Scientist: A tryptophan, the first of an adjacent pair on a helix, marks this site on a Microbacteriaceae nucleotidyltransferase.

The target sequence is: MPQIIDTAVQVELSADGDPLAFVWDRFEHTIIGQPQAVFTRTRWWEDAGTPTRIDTELWRVDAARGGEDQHRYDLRHDADGTWVLSLDWG

The starting 88-residue minibinder is: QTPAELLRRYVRVFFAAEIDGRKVGIHVTRLPRRPGALIVDYFLPPATPEDDGNEVAARLRVRVPPSADSPEAKVRLIEAAVRRSLRQ

Co-folded model of the target and the binder:
Amino acid sequence: MPQIIDTAVQVELSADGDPLAFVWDRFEHTIIGQPQAVFTRTRWWEDAGTPTRIDTELWRVDAARGGEDQHRYDLRHDADGTWVLSLDWG
Amino acid sequence: QTPAELLRRYVRVFFAAEIDGRKVGIHVTRLPRRPGALIVDYFLPPATPEDDGNEVAARLRVRVPPSADSPEAKVRLIEAAVRRSLRQ
Repeated sequence: MPQIIDTAVQVELSADGDPLAFVWDRFEHTIIGQPQAVFTRTRWWEDAGTPTRIDTELWRVDAARGGEDQHRYDLRHDADGTWVLSLDWG
Repeated sequence: QTPAELLRRYVRVFFAAEIDGRKVGIHVTRLPRRPGALIVDYFLPPATPEDDGNEVAARLRVRVPPSADSPEAKVRLIEAAVRRSLRQ
């Protein structure tokens, strides 16, 4: 069963803004592989010239706690720059 | 809210724009340790049923000179960079 965490975390970012690691529960979790952002938006191409939608940016990542204990996590990147660890999928 | 208003308030912004008569989705991220840099992803309307309109067409690194630090100037720089990319 996934565990809901919904906690702001510090995230280490690459030069391109991709998450490399996050700190939670007093451990650094190292992100493995090439994480993918998933965007959720309305059909922005159908809006007649009106800008202004805030989308959802979700990163579903595999990360190893202390280099060994690998879980899959959901990280959300909010518009204010906050990163939230939302779910631990195990 | 306008793109400039969003960019002034938020680190990460999405807005639609019309560039050279084309509808384009533009996602902008400010990097917390790189104040003169923006990461700009843009998106094109779906061309096929498999395309959900949320796949990145190109990623651009936009440098913001000190003379262009207003949100309105940043929007102009972003749109110019997207326009240049679309013309290639």

Colleague: None of these binders has been made or tested, so structures and outcomes alike are computed. Each step is compared with the incumbent, the best design so far.

Scientist: Binder Val11 touches target Ala79, Asp80 and Gly81, while binder Arg12 forms salt bridges with target Asp55 and Glu57. If we introduce Val11Thr+Arg12Val, should we expect improvement?

Colleague: Yes, improvement is expected, and this becomes the incumbent. Val12 gives up the salt bridges but pairs its backbone with target Asp55 as well as Ala79, and binder Thr29 gains a hydrogen bond to target Glu57. Both new residues are beta-branched, which may favor strand pairing, though neither earns separate credit.

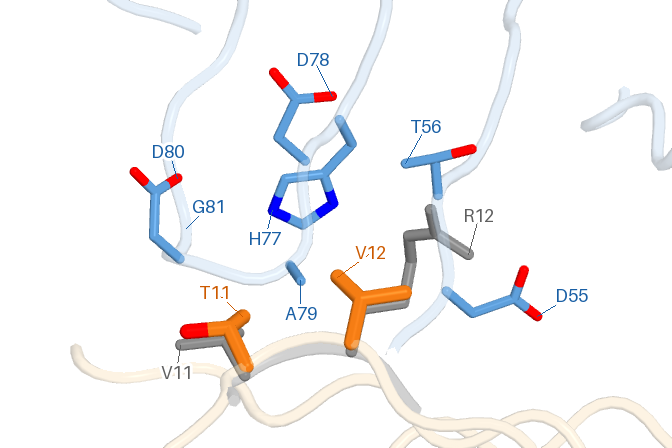
Val11Thr+Arg12Val beside target Asp55, His77 and Ala79, with old side chains gray, new ones orange and target residues blue. The close-ups each come from a single predicted structure, whose polar contacts are dashed; the text counts only contacts that most of the models share.

Scientist: Binder Asn54 and Val56 rest against target Phe39, and Asn54 hydrogen-bonds to the backbone of target Arg41. Does Asn54Asp+Val56Phe weaken the interaction?

Colleague: Yes, the predicted interaction weakens greatly. Asp54 gains a salt bridge to target Arg41 and a hydrogen bond to Trp44, but Phe56 finds no lasting partner. Both positions leave Phe39, so the loop may be settling less favorably.

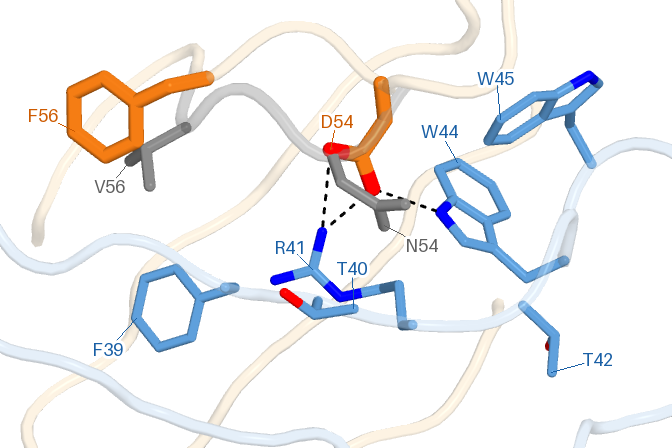
Asn54Asp+Val56Phe beside target Phe39, Arg41 and Trp44.

Scientist: Binder Ile39 touches target Asp16, and binder Pro46 lies against target Trp45. Is Ile39Leu+Pro46Ile a stronger binder?

Colleague: No, it's predicted to be weaker. Leu39 has no consistent contact, Ile46 only grazes Trp45, and binder Val12 loses its backbone bond to target Ala79. The original shapes probably fit better.

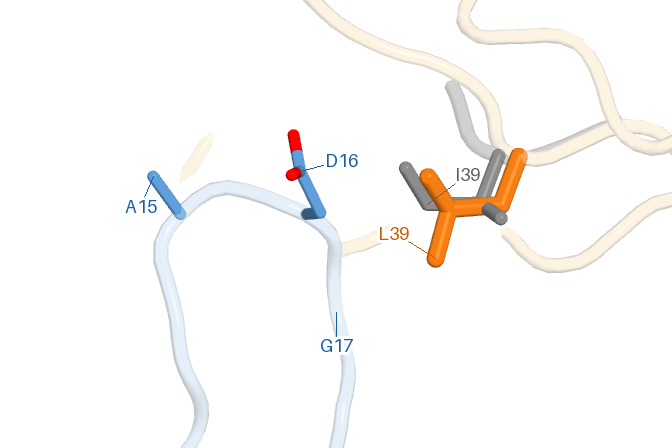
Ile39Leu near target Ala15, Asp16 and Gly17.

Scientist: Binder Gln1 and Val24 only brush target Thr52 and Trp44, respectively. Would Gln1Leu+Val24Leu count as affinity-maturing?

Colleague: No, it sharply erodes predicted affinity. The binder cannot be placed reliably on the target, so contacts offer no explanation.

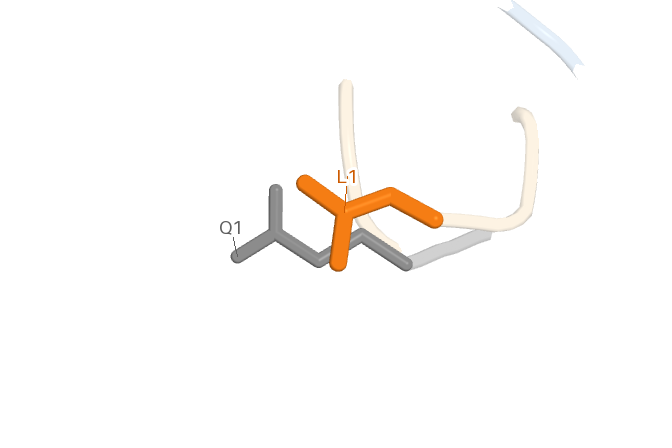
Gln1Leu, with no target residue close enough to draw.

Scientist: Binder Leu6, on the first helix, meets target Thr52 and Arg53. Binder His27 touches target Phe39 and hydrogen-bonds to Asp55 and Glu57. True or false: Leu6Glu+His27Tyr would cost some binding.

Colleague: True, much of the predicted binding is lost. Glu6 forms a salt bridge with Arg53 but leaves Thr52, while Tyr27 keeps Glu57 but loses Asp55. Binder Tyr10 also loses its packing. Either a displaced helix or an oversized ring at position 27 could be responsible.

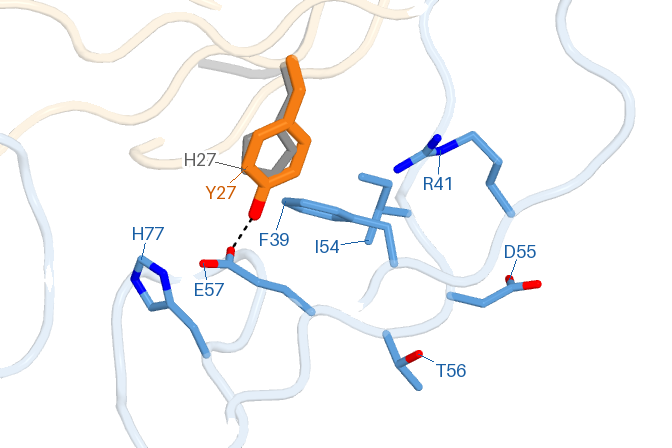
His27Tyr beside target Phe39, Asp55 and Glu57.

Scientist: Binder Leu6 sits against target Thr52 and Arg53, and binder Val12 pairs with the backbones of target Asp55 and Ala79. Frankly, is Leu6Asn+Val12Tyr bad news?

Colleague: Yes, modelled binding suffers badly. Asn6 hydrogen-bonds to Thr52 and Tyr12 to the backbone of target His77, but both of Val12's backbone pairings disappear, as does the one between binder Ala16 and target Pro51. The bulky tyrosine may pry the strand away.

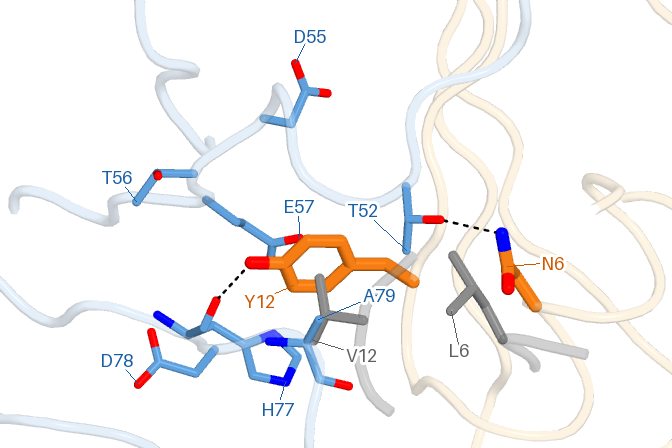
Leu6Asn+Val12Tyr near target Thr52, Asp55, His77 and Ala79.

Scientist: Binder Tyr10 covers target Ile54 and Ala79, and binder Phe15 touches target Thr52. Should we expect Tyr10Arg+Phe15Tyr to improve things?

Colleague: No, expect a steep decline. Arg10 keeps Ile54 but loses Ala79, while Tyr15 still meets Thr52. A charged, flexible side chain may cover that nonpolar patch poorly, though the added hydroxyl at position 15 could also matter.

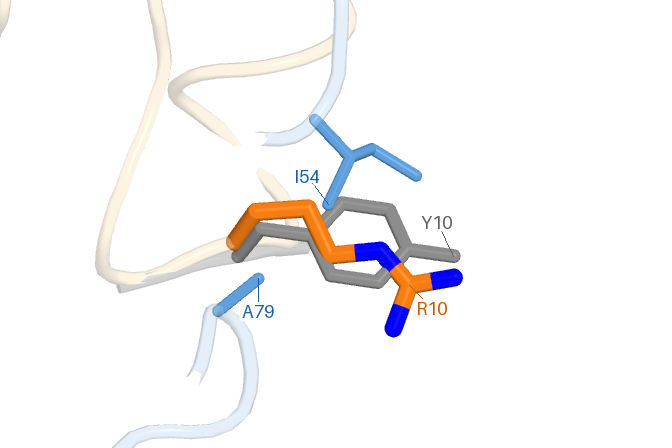
Tyr10Arg beside target Ile54 and Ala79.

Scientist: Binder Tyr10 covers that same patch, and the backbone of binder Gly53 hydrogen-bonds to target Trp44. Does Tyr10Phe+Gly53Lys weaken the interaction?

Colleague: No, the predicted interaction is essentially unaffected, and the incumbent stays. Phe10 keeps both Ile54 and Ala79, suggesting the hydroxyl is dispensable. Lys53 loses the Trp44 bond, perhaps offset by a new salt bridge from binder Asp52 to target Arg41.

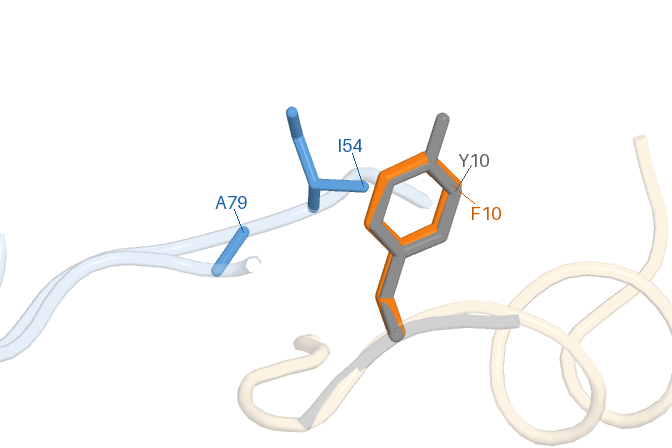
Tyr10Phe beside target Ile54 and Ala79.

Scientist: Along from Tyr10 and its patch, binder Phe14 nestles among target Arg41, Trp44, Arg53 and Asp55. Is Tyr10His+Phe14Leu a stronger binder?

Colleague: No, it's predicted to be far weaker. His10 retains target Ile54 and Ala79. Leu14 keeps its backbone bond to Arg53 but no longer reaches Arg41 or Trp44. Losing that aromatic packing is a plausible cause, although histidine's polarity may contribute.

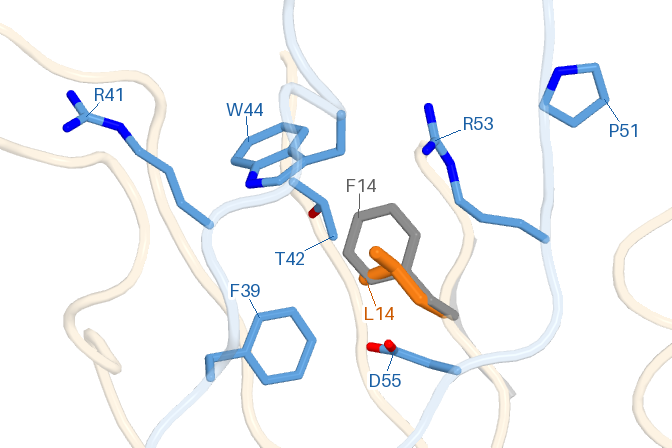
Phe14Leu among target Arg41, Trp44, Arg53 and Asp55.

Scientist: Return to binder Leu6, on target Thr52 and Arg53, and binder His27, bonded to target Asp55 and Glu57. Would Leu6Ile+His27Tyr mature affinity?

Colleague: No, computed affinity falls steeply, and no trustworthy bound arrangement emerges. Both steps containing His27Tyr fare badly, which casts suspicion on it, but both also replace Leu6.

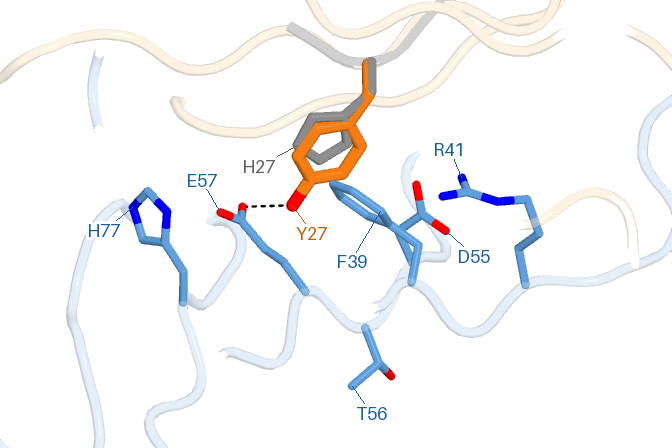
His27Tyr near target Phe39, Arg41, Asp55 and Glu57.

Scientist: Binder Asp52 grazes target Trp45, while binder Arg61 touches target Ala15 and forms a salt bridge with Asp16. True or false: Asp52Ala+Arg61Lys would cost binding.

Colleague: True, predicted binding drops. Lys61 keeps the salt bridge but loses Ala15, and Ala52 only skims target Arg41. Arginine's broader tip may matter, or the loop may miss its aspartate.

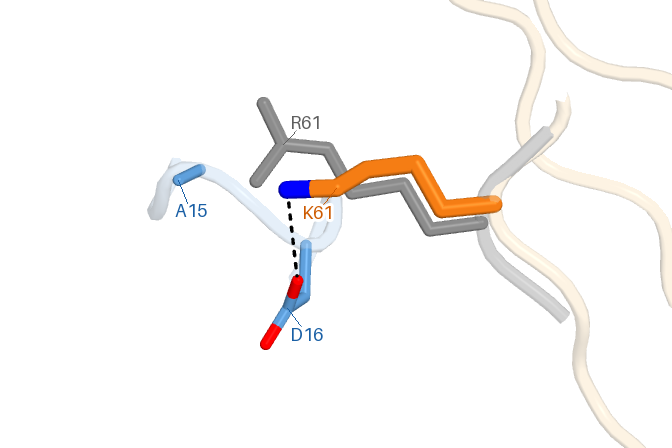
Arg61Lys beside target Ala15 and Asp16.

Scientist: Binder Phe15 leans on target Thr52, and binder Pro45 on target Trp44 and Trp45. Is Phe15Asp+Pro45Gln bad news for binding?

Colleague: Yes, predicted binding suffers severely, and the complex is too uncertain to assign contacts. Making two nonpolar contact residues polar might undermine either the interface or the binder's fold.

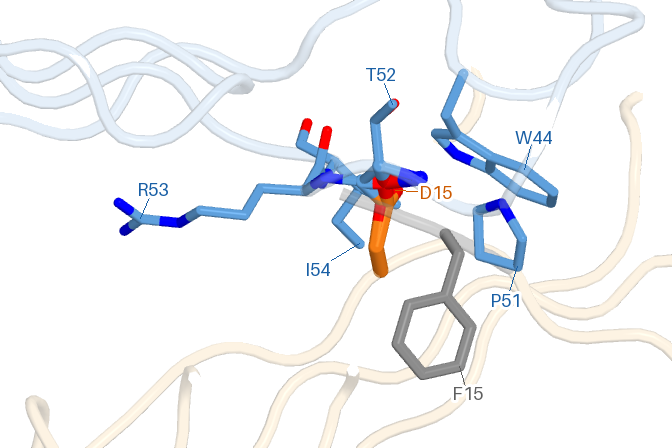
Phe15Asp near target Pro51, Thr52 and Arg53.

Scientist: Binder Thr11 pairs with the backbone of target Ala79 and touches Gly81, while binder Arg61 engages target Ala15 and Asp16. If we introduce Thr11Asn+Arg61Tyr, should the binder improve?

Colleague: No, expect a large decline. Asn11 preserves those contacts, but Tyr61 merely rests against Asp16, and binder Ile39 and Arg59 lose touch with that aspartate. Removing a positive charge beside it is a likely cost.

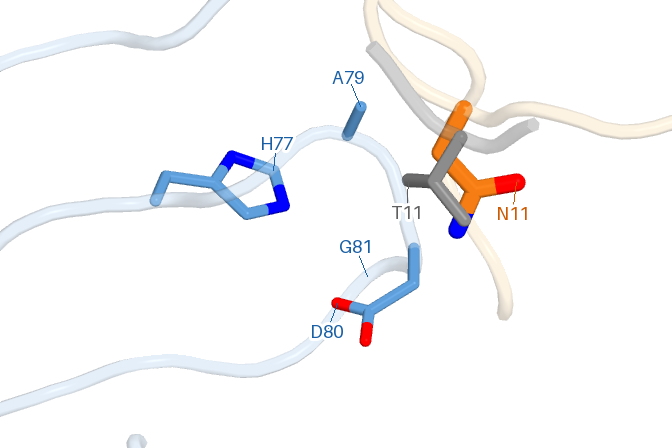
Thr11Asn beside target Ala79, Asp80 and Gly81.

Scientist: Binder Asp41 lies near the similarly charged target Glu57, and binder Ala57 has no regular target contact. Does Asp41Tyr+Ala57Leu weaken the interaction?

Colleague: No, the predicted interaction tightens greatly, making this the incumbent. Tyr41 packs against target Ala37 and Phe39, and binder Asn54 gains a bond to the backbone of target Thr42. Trading repulsion for aromatic packing probably helps. Leu57 still lacks a stable target contact, but could contribute within the binder.

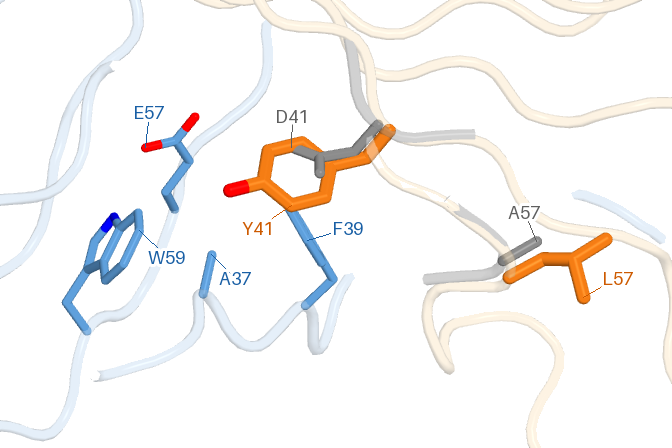
Asp41Tyr+Ala57Leu near target Ala37, Phe39, Glu57 and Trp59.

Scientist: Binder Lys23 lies along target Trp44 and hydrogen-bonds to the backbones of Asp47 and Gly49. Binder Thr29 bonds to target Glu57. Is Lys23Ile+Thr29Leu stronger?

Colleague: No, it's a weaker binder in the prediction. Ile23 scarcely reaches Trp44, and Leu29 only brushes target Asp16, Glu57 and His77. Neither side chain can hydrogen-bond, which probably explains the loss.

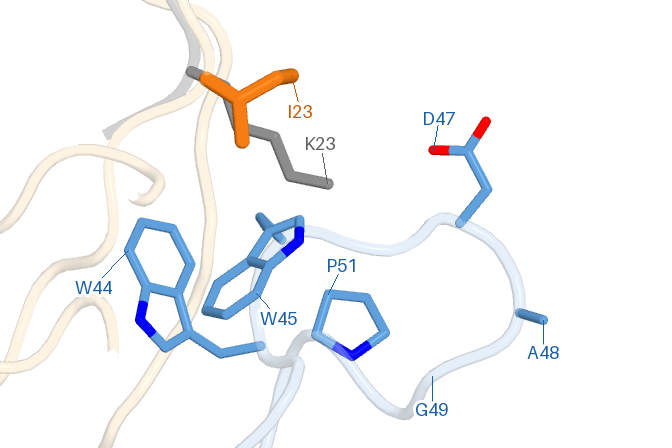
Lys23Ile beside target Trp44, Asp47 and Gly49.

Scientist: Binder Asn54 now hydrogen-bonds to target Arg41, Thr42 and Trp44, and both it and binder Val56 touch target Phe39. Would Asn54Ser+Val56Phe be affinity-maturing?

Colleague: No, predicted affinity stays about flat, so the incumbent remains. Phe56 keeps the Phe39 contact, while Ser54 loses the hydrogen bonds, and the contacts don't explain why that costs so little. This hints that Asp54 drives the earlier decline with Val56Phe, although the surrounding design differs.

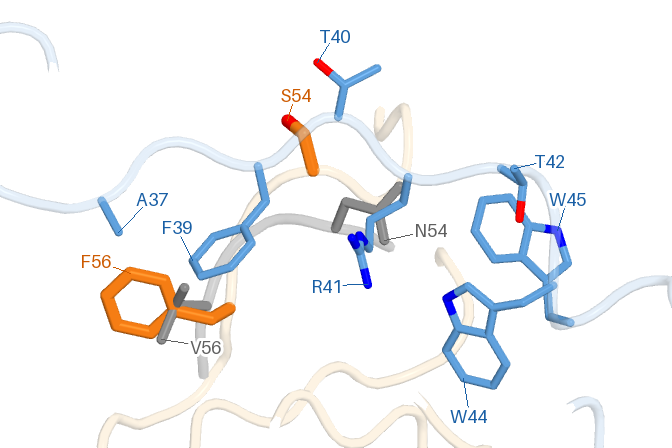
Asn54Ser+Val56Phe near target Phe39, Arg41, Thr42 and Trp44.

Scientist: Which design is best overall?

Colleague: The one carrying Val11Thr+Arg12Val+Asp41Tyr+Ala57Leu. It is predicted to be far better than the start, with a confidently modelled interface.

Its sequence is: QTPAELLRRYTVVFFAAEIDGRKVGIHVTRLPRRPGALIVYYFLPPATPEDDGNEVLARLRVRVPPSADSPEAKVRLIEAAVRRSLRQ

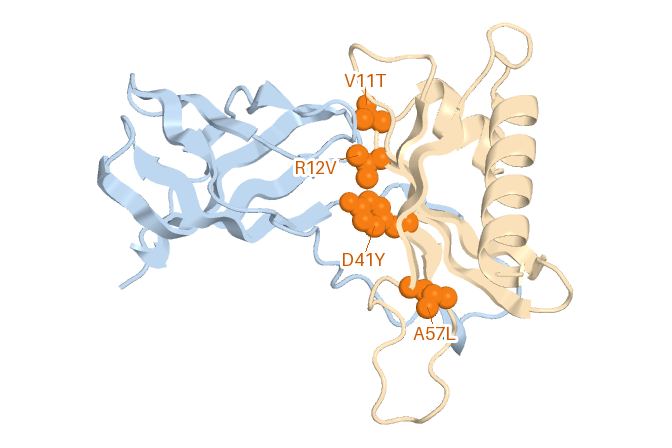
The final complex, with the target pale blue, the binder pale orange and side chains that differ from the start as orange spheres.

Scientist: What does this target want from a binder?

Colleague: The substitutions come in pairs, so preferences at single positions are inferences. The predictions favor a binder strand whose positions 11, 12, 14 and 16 pair with the target backbone, with compact, beta-branched residues at 11 and 12. They favor aromatic rings at binder position 10 over target Ile54 and Ala79, at 14 against Arg41 and Trp44, and at 41 against Ala37 and Phe39. They also favor keeping binder Leu6 and Phe15 on target Thr52, and binder Pro45 and Pro46 on the tryptophan pair.

For polar contacts, they favor binder Lys23 reaching the target backbone, binder His27 and Thr29 bonding to target Glu57, and binder Arg61 facing target Asp16. They argue against an acidic side chain beside Glu57, an aromatic ring at binder position 12, and giving up established packing merely to gain a salt bridge.